Editing an antibody Fv against a SUKH-4 family immunity protein

The target was the SUKH-4 family immunity protein of Micropruina sp.: MTDPTDAARVWGDPVRWPAGLVRDLGLTGRAAGVLVQVGLPDAAEPLFAAGPLRPVFSGPEAGAIQFGTDFGSRICVRPPDGEVVSVREDGGPIRRVNADLASFAEFLFRAASTLATFPQLDDDAIDRSVATLRQELLRIDSSAFADPDDWWALIFEQLRDGLL

The starting Fv, numbered sequentially along each chain: VH: EVQLVESGGGLVQPGGSLRLSCAASGFFYRSQHSHWVRQAPGKGLEWVGALSRDDDPTYNSNLKSRFTISRDTSKNTVYLQMNSLRAEDTAVYYCARLARFDFRFQLVYWGQGTLVTVSS VL: DIQMTQSPSSLSASVGDRVTITCRASESIGDDLSWYQQKPGKAPKLLIYNAKSLHSGVPSRFSGSGSGTDFTLTISSLQPEDFATYYCKQGDIDLFTFGQGTKVEIK

Backbone model:
């Protein structure tokens, strides 16, 4: 488990949200701990950027709270400390991301740290790093890879295929 | 945070060569498909080519014999080498990169462009 | 290669008008069609992807429709900031083809 000090060393100054706002939106437990205390990166492109907390008002994920974007979908958490999902603004597919927000933060920290090394690596070294990262992430939250159409599973397919 | 900056444009005579550069910042991994798109003055957009993460280029079939796309991963920089330049190659040259949308891709990240003028 | 043909090449319109621009592919491209807006001196900006999906921050007066070979971009009530040139594009990863563009001018 990455603690807040290690996250700050990778992300620099993470984005954190006010405790009152997080509570008023119905977020509790470890999800609130991530948003208020640990924080998330302002930007970890092309994977994620943090943004204002915004409720989803309609559709199958009404009541979920957006906390960022993957530059095509809203990245949301289901209150009170539940699943992280991606939601298209145009009503397209909803995808599982992580079982909880704490797992998402850990995935993002490890993925961002690994991807940051790619400019210094050749293609074979990149492939090995991606495979190692996937094994680490499976140990943390295997549900993120349960379906080949899940958010992280698709990211890793794209990394393996050289598209991402 | 994401920025693409083209450089290397200028005036060149027909038959000459020129190398354009595209420096990328705000990405924390090697580029996925890096693209060049050009636009002649008063004309439409024309795709020039792309370079995959694995250095596999693809080109507009009308241009592939004269243009080469390459990169320097140590500088996070993609190049467009243009040889045997002609007047019709006069254009603003943009570099661009894909963004992911539900695991499909679109050209979202664009530089501001660099002008190449081919004239005697 | 797949060719993309836009119509009209240019049009004049007034603020508040409904504007329709069409794009035809030389063969079926499914929904692999996007629309871009370009203002003078600026890089293109994505408006619509996957034929009908609005890019983040694009006003709802823009809409896209069609599949296969025939596609339409509609601006339901033209605003002053919409005077620009519009391009369709086919392609997902590479081998892109743009339409020749449609210039929307103030009447």
């Amino acid at each position: 488990m990455t603690d807040p000090t290690d996250a700050a060393r990778v992300w620099g100054d993470p984005v954190r949200w006010p405790a009152g706002l997080v509570r008023d939106l119905g977020l509790t437990g470890r999800a609130a701990g991530v948003l208020v205390q640990v924080g998330l990166p302002d930007a970890a492109e092309p994977l994620f950027a943090a943004g204002p907390l915004r409720p989803v008002f309609s559709g199958p994920e009404a009541g979920a709270i957006q906390f960022g974007t993957d530059f095509g979908s809203r990245i949301c958490v289901r209150p009170p400390d539940g699943e992280v999902v991606s939601v298209r603004e145009d009503g397209g597919p909803i995808r599982r991301v992580n079982a909880d927000l704490a797992s998402f933060a850990e995935f993002l920290f490890r993925a961002a740290s690994t991807l940051a090394t790619f400019p210094q690596l050749d293609d074979d070294a990149i492939d090995r790093s991606v495979a190692t990262l996937r094994q680490e992430l499976l140990r943390i939250d295997s549900s993120a890879f349960a379906d080949p159409d899940d958010w992280w599973a698709l990211i890793f397919e794209q990394l393996r295929d050289g598209l991402l | 945070e994401v920025q693409l900056v083209e450089s290397g444009g200028g005036l060149v005579q027909p038959g000459g060569s020129l190398r354009l550069s595209c420096a990328a910042s705000g990405f924390f991994y090697r580029s996925q498909h890096s693209h060049w798109v050009r636009q002649a003055p008063g004309k439409g957009l024309e795709w020039v080519g792309a370079l995959s993460r694995d250095d596999d280029p693809t080109y507009n079939s009308n241009l592939k014999s004269r243009f080469t796309i390459s990169r320097d991963t140590s500088k996070n920089t993609v190049y467009l080498q243009m040889n045997s330049l002609r007047a019709e190659d006069t254009a603003v040259y943009y570099c661009a990169r894909l963004a992911r949308f539900d695991f499909r891709f679109q050209l979202v990240y664009w530089g501001q462009g660099t002008l190449v003028t081919v004239s005697s | 290669d797949i060719q993309m043909t836009q119509s009209p090449s240019s049009l004049s319109a007034s603020v508040g008008d409904r504007v329709t621009i069409t794009c035809r592919a030389s063969e079926s491209i499914g929904d692999d069609l996007s629309w871009y807006q370009q203002k003078p001196g600026k890089a293109p900006k994505l408006l619509i992807y996957n034929a009908k999906s609005l890019h983040s921050g694009v006003p709802s007066r823009f809409s896209g429709s069609g599949s296969g070979t025939d596609f339409t971009l509609t601006i339901s009530s033209l605003q002053p900031e919409d005077f620009a040139t519009y391009y369709c594009k086919q392609g997902d990863i590479d081998l892109f083809t743009f339409g020749q563009g449609t210039k929307v001018e103030i009447k």

All structures and outcomes came from a computational model's assessment of the interface, and none was confirmed by experiment.

The first mutant changed the binder's heavy (H:) and light (L:) chains, with isoleucine in place of H:Tyr29, leucine in place of H:Phe105, alanine in place of L:Asn50 and phenylalanine in place of L:Ser53. On the target, whose residues carry no prefix, H:Tyr29 had touched Pro46, Leu115 and Leu164, and H:Phe105 had touched Gln158 and Leu163. L:Asn50 had grazed Arg88, while L:Ser53 had hydrogen-bonded to Arg88 and Asp90. The mutant underperformed in silico. It could not be placed reliably on the target, and no single edit could be blamed.

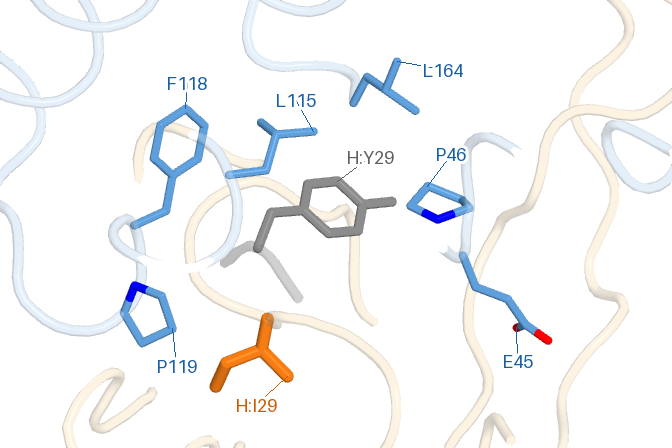
Isoleucine (orange) in place of H:Tyr29 (gray), overlaid on the earlier pose near target residues Pro46, Leu115 and Leu164 (blue). Dashes in these pictures mark polar contacts in a single prediction; the text counts only contacts that most of the models share.

The next mutant had isoleucine in place of H:Gln32, which had rested on Leu163 and Leu164, and leucine in place of H:Arg100, which had contacted Ile155, Gln158 and Leu164. The pair was computed to be unfavorable. No dependable complex emerged, suggesting that hydrophobicity alone was not enough for this largely nonpolar patch.

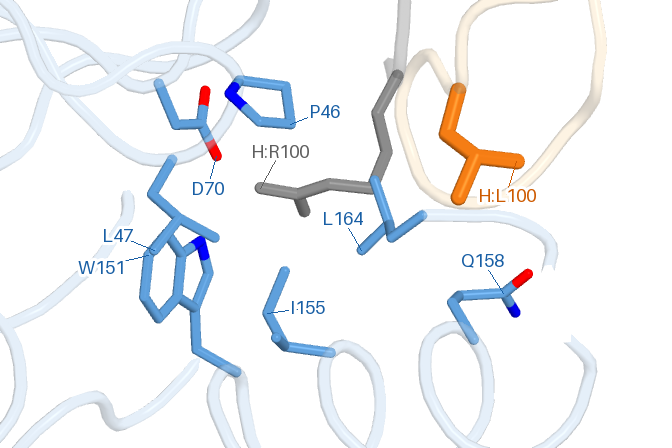
Leucine in place of H:Arg100, with Ile155, Gln158 and Leu164.

Another mutant combined tyrosine in place of H:Arg53, glutamine in place of H:Phe101, methionine in place of H:Asp102 and leucine in place of H:Phe103. H:Arg53 had formed a salt bridge with Asp127, as had H:Asp102 with Arg88 and Arg95. H:Phe101 had lain against Phe71 and Gly72, and H:Phe103 against Arg95, Trp151, Leu154, Ile155 and Gln158. The combination was predicted to be damaging. Its pose was uncertain, plausibly because charge pairs and aromatic packing were removed together.

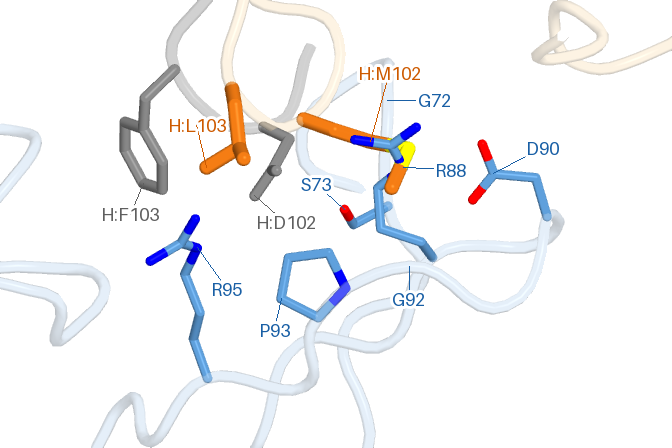
Leucine in place of H:Phe103 and methionine in place of H:Asp102, overlaid on the earlier pose near Arg88 and Arg95.

Glycine was tried in place of H:Tyr109, a CDR-H3 residue hydrogen-bonded to Glu45. By the model, this mutant was less likely to bind. It found no clear orientation, perhaps because glycine both gave up that bond and loosened the base of the loop.

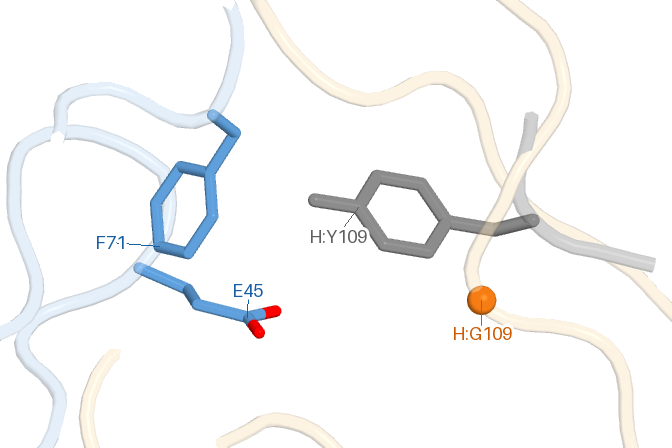
Glycine in place of H:Tyr109, with Glu45 and Phe71.

In CDR-H2, glutamate went in place of H:Arg53, which had paired with Asp127, hydrogen-bonded to the Leu159 backbone and touched Gly162. The edit was computed to be unfavorable. The new contacts were unresolved, but a carboxylate would probably repel Asp127 and could not donate the backbone bond.

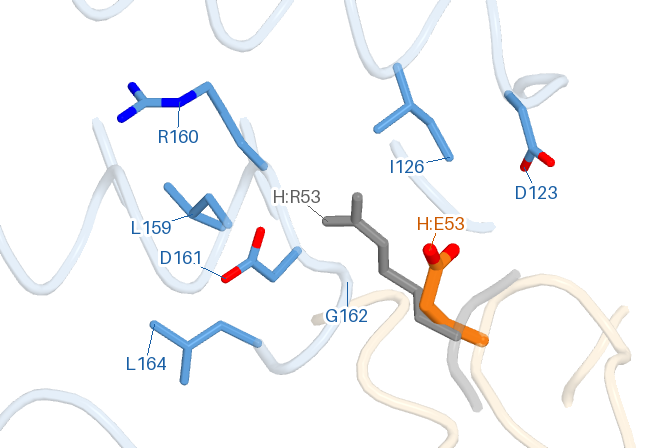
Glutamate in place of H:Arg53, with Asp123, Leu159 and Gly162.

A framework edit put phenylalanine in place of L:Tyr49, which had only brushed Gly72. It was predicted to be strongly advantageous, and the mutant replaced the starting design as the parent sequence. The new ring merely grazed Phe71, which did little to explain the gain. Elsewhere, H:Arg100 gained a hydrogen bond to Gln158, and H:Asp102 bonded backbone to backbone with Asp70 despite their like charges, while CDR-H3 lost some packing on Arg88, Ile155 and Gln158. Removing the hydroxyl may have let that loop settle differently.

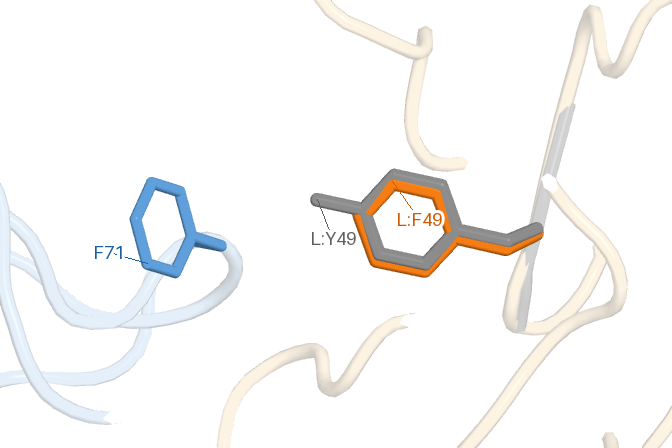
Phenylalanine in place of L:Tyr49 beside Phe71, with the earlier binder overlaid on the mutant's pose.

The following mutant carried valine in place of H:Phe28, methionine in place of H:Gln32, asparagine in place of H:Arg53 and phenylalanine in place of H:Asp54. H:Phe28 had skimmed Leu115 and Ala116, H:Gln32 had touched Leu164, H:Arg53 had engaged Asp127, Leu159 and Gly162, and H:Asp54 had sat near Asp123. It underperformed badly in silico and had no reliable pose. Losing the arginine may have contributed.

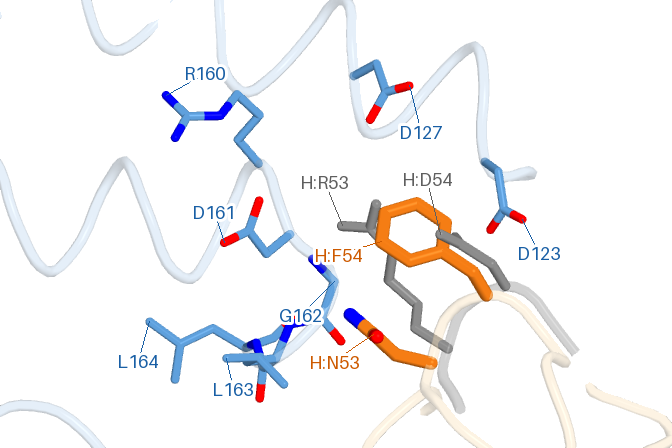
Asparagine in place of H:Arg53 and phenylalanine in place of H:Asp54, overlaid on the earlier pose near Asp123 and Asp127.

Tryptophan in place of H:Tyr29, which by then had no consistent contact, came with lysine in place of H:Asp54, the neighbor of Asp123. The pair was computed to be favorable and entered the parent sequence. The tryptophan lay against Glu45, Pro46 and Leu115, while the lysine formed a salt bridge with Asp127 and touched Asp161 and Gly162. H:Arg71 also paired with Asp123. Trading repulsion for attraction at this acidic patch probably helped, though neither edit was tested alone.

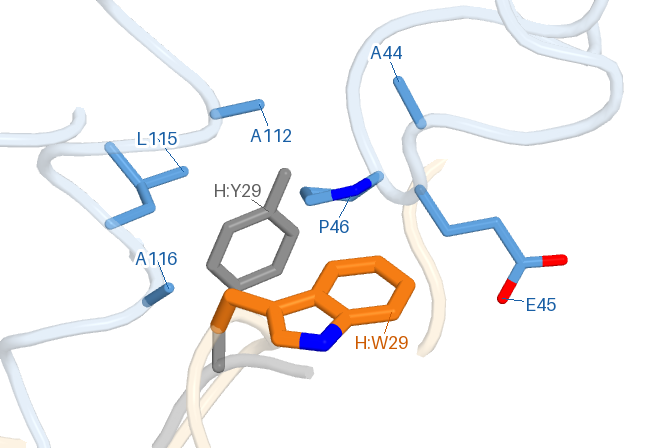
Tryptophan in place of H:Tyr29, with Glu45, Pro46 and Leu115.

Next came arginine in place of H:Ser31, arginine in place of L:Phe49, leucine in place of L:Ser53 and tryptophan in place of L:Ile93. H:Ser31 had grazed Leu163, L:Phe49 had grazed Phe71, L:Ser53 no longer had a steady partner, and L:Ile93 had rested on Leu163. This mutant outperformed in silico and became the parent sequence. H:Arg31 reached Pro119, L:Arg49 formed a salt bridge with Glu89, L:Leu53 met Asp90, and L:Trp93 stayed on Leu163. H:Lys54 added contacts with Asp123 and the Arg160 backbone, and H:Asp102 paired with Arg95, although H:Arg71 lost its salt bridge. Better charge matching may explain part of the joint gain.

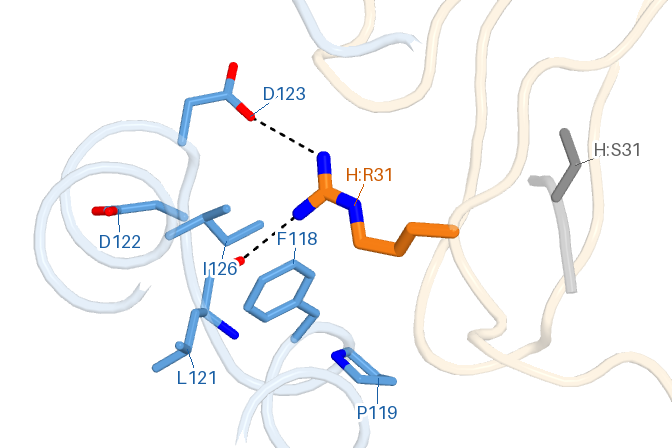
Arginine in place of H:Ser31 near Pro119, Leu121 and Asp123, with the earlier binder overlaid on the mutant's pose.

Lysine in place of H:Arg100 was paired with asparagine in place of H:Asp102. The arginine had hydrogen-bonded to Gln158 and the Pro46 backbone, and the aspartate had formed salt bridges with Arg88 and Arg95. By the model, the mutant was far less likely to bind. Lysine still touched Pro46 and Leu164 but made neither hydrogen bond. Asparagine kept the backbone bond to Asp70 and added bonds to Asp70 and Ser73, but the salt bridges disappeared, and H:Phe103 left Arg95. The new bonds apparently could not make up for those losses.

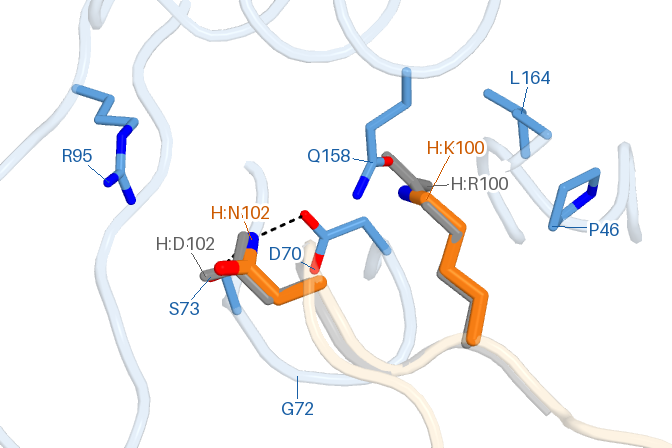
Asparagine in place of H:Asp102 and lysine in place of H:Arg100, with Pro46, Asp70, Arg95 and Gln158.

A further mutant had histidine in place of H:Phe28, methionine in place of H:Trp29, histidine in place of H:Asp102 and arginine in place of L:Trp93. The first two positions lacked stable contacts at this stage, whereas H:Asp102 had engaged Asp70, Gly72, Arg88 and Arg95, and L:Trp93 had covered Leu163. The set was predicted to be severely damaging. No trustworthy complex formed, with the missing carboxylate one possible cause.

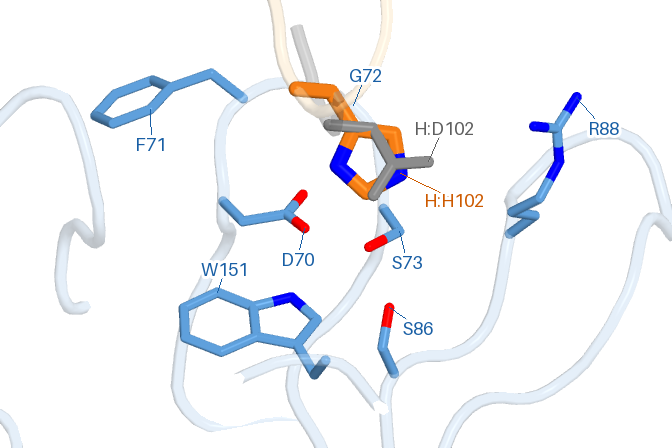
Histidine in place of H:Asp102, with Asp70, Gly72 and Arg88.

Histidine was then put in place of H:Leu98, a CDR-H3 residue with no regular target contact. The edit was computed to be highly unfavorable and left the pose undetermined. Contacts did not explain this, though the leucine may have supported the loop's shape.

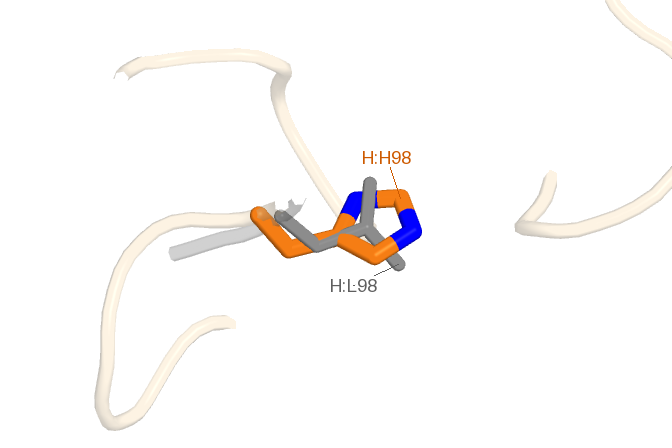
Histidine in place of H:Leu98, overlaid on the earlier pose, with no target residue near enough to draw.

Serine in place of H:Arg100 accompanied tryptophan in place of H:Phe105. The arginine had held Pro46, Gln158 and Leu164, and the phenylalanine had lain on Gln158 and Leu163. In silico, the mutant underperformed by a wide margin. Tryptophan hydrogen-bonded to Gln158 and touched Leu164, but serine only brushed Asp70 and Phe71, and H:Asp102 lost its backbone bond to Asp70. Serine was probably too short to stand in for arginine.

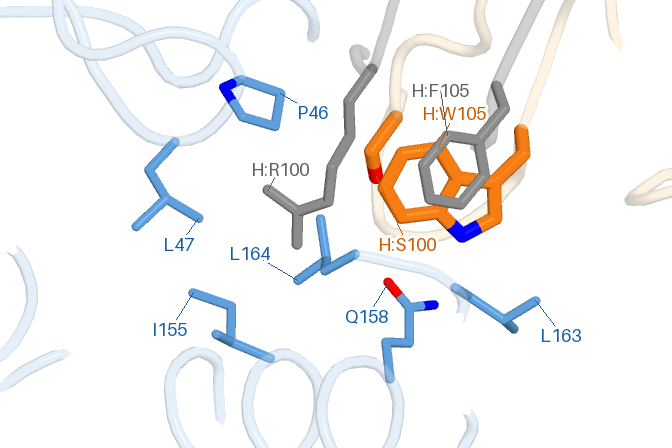
Serine in place of H:Arg100 and tryptophan in place of H:Phe105, with Pro46, Gln158, Leu163 and Leu164.

Histidine in place of H:Asp102, the partner of Arg88, Arg95 and the Asp70 backbone, was also tested alone. It made binding much less likely, by the model, and gave no settled pose. This edit thus sufficed for a large loss, presumably because a bulkier, mostly neutral ring could not replace the salt bridges.

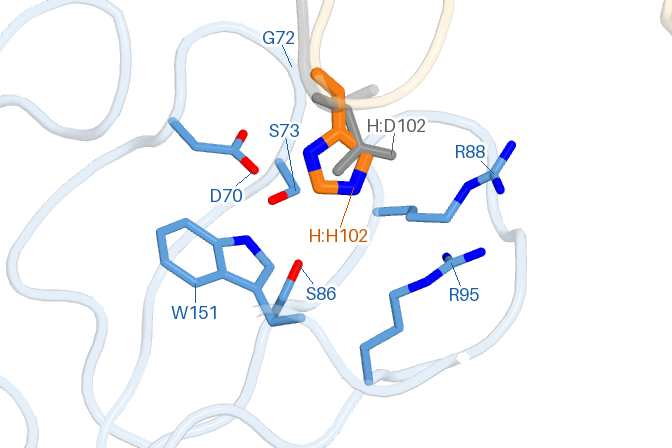
Histidine in place of H:Asp102, with Asp70, Arg88 and Arg95.

Tyrosine went in place of both H:Phe101, which had rested on Phe71, and H:Asp102, which had paired with Arg88 and Arg95. The result was computed to be very unfavorable. The model could not position this mutant with confidence. A need for the small acid fitted the result, while the effect of H:Tyr101 remained unknown.

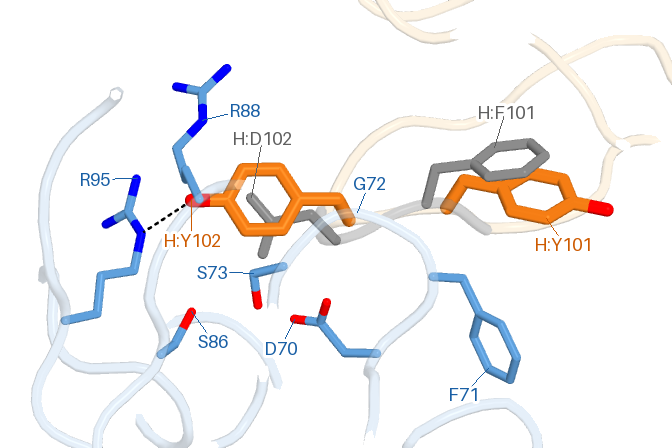
Tyrosine in place of both H:Asp102 and H:Phe101, with Phe71, Arg88 and Arg95.

In CDR-H1, glutamate in place of H:Trp29, which had no persistent contact, came with leucine in place of H:Arg30, which had touched Pro119. The pair was predicted to be advantageous and joined the parent sequence. Glutamate lay against Pro46, leucine kept the Pro119 contact, and H:Asp102 gained packing against Asp70. Leucine may have suited the nonpolar proline ring, but these small contact changes did not clearly account for the gain.

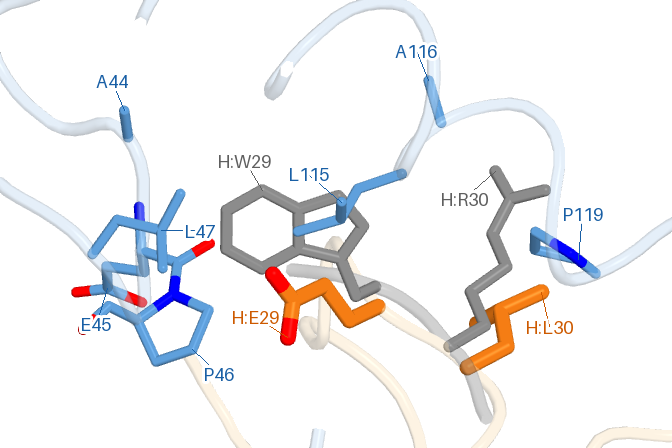
Glutamate in place of H:Trp29 and leucine in place of H:Arg30, with Pro46, Leu115 and Pro119.

Tyrosine in place of H:Lys54 was combined with arginine in place of H:Asp102. The lysine had paired with Asp127 and bonded to the Arg160 backbone, and the aspartate had paired with Arg95. The edits were predicted to be heavily damaging. No reliable arrangement was found, plausibly because both salt bridges were forfeited and a positive charge would have faced Arg95.

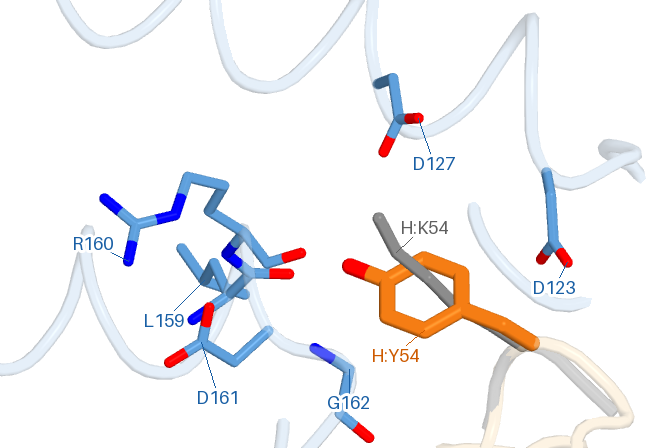
Tyrosine in place of H:Lys54, overlaid on the earlier pose near Asp123, Asp127 and Arg160.

The best design overall carried H:Glu29, H:Leu30, H:Arg31, H:Lys54, L:Arg49, L:Leu53 and L:Trp93. By the model, it was far more likely to bind than the starting Fv, and its interface was predicted with confidence.

Its sequence: VH: EVQLVESGGGLVQPGGSLRLSCAASGFFELRQHSHWVRQAPGKGLEWVGALSRKDDPTYNSNLKSRFTISRDTSKNTVYLQMNSLRAEDTAVYYCARLARFDFRFQLVYWGQGTLVTVSS VL: DIQMTQSPSSLSASVGDRVTITCRASESIGDDLSWYQQKPGKAPKLLIRNAKLLHSGVPSRFSGSGSGTDFTLTISSLQPEDFATYYCKQGDWDLFTFGQGTKVEIK

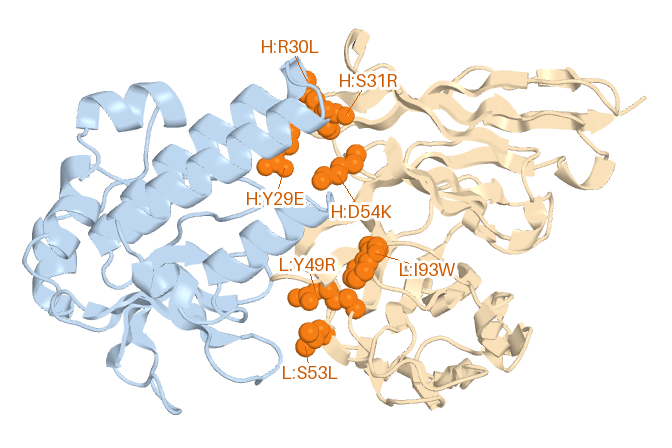
The whole final complex, with the target pale blue, the binder pale orange and side chains that differ from the start as orange spheres.

The predictions favored an intact CDR-H3 at the center of the interface. That meant a long hydrogen-bond donor, H:Arg100, reaching Pro46 and Gln158, and a small acid, H:Asp102, pairing with Arg95 while its backbone bonded to Asp70. Aromatic rings supplied packing, with H:Phe101 on Phe71, H:Phe103 on Trp151, Leu154 and Ile155, and H:Phe105 and L:Trp93 on Leu163, although none of these was edited alone.

Around that center, the predictions favored positive side chains facing the target's acids and exposed backbone. In the best design, H:Arg31 paired with Asp123, H:Lys54 with Asp127 and L:Arg49 with Glu89, while H:Arg53 bonded to the backbone of Leu159 and Leu164. The sites of H:Glu29 and H:Leu30, against Pro46 and Pro119, accepted more varied chemistry. The clearest things to avoid were replacing H:Asp102, reversing the charge of H:Arg53, and putting histidine in place of H:Leu98 or glycine in place of H:Tyr109. Every mutant lacking H:Arg100 also underperformed in silico, though each carried a second edit.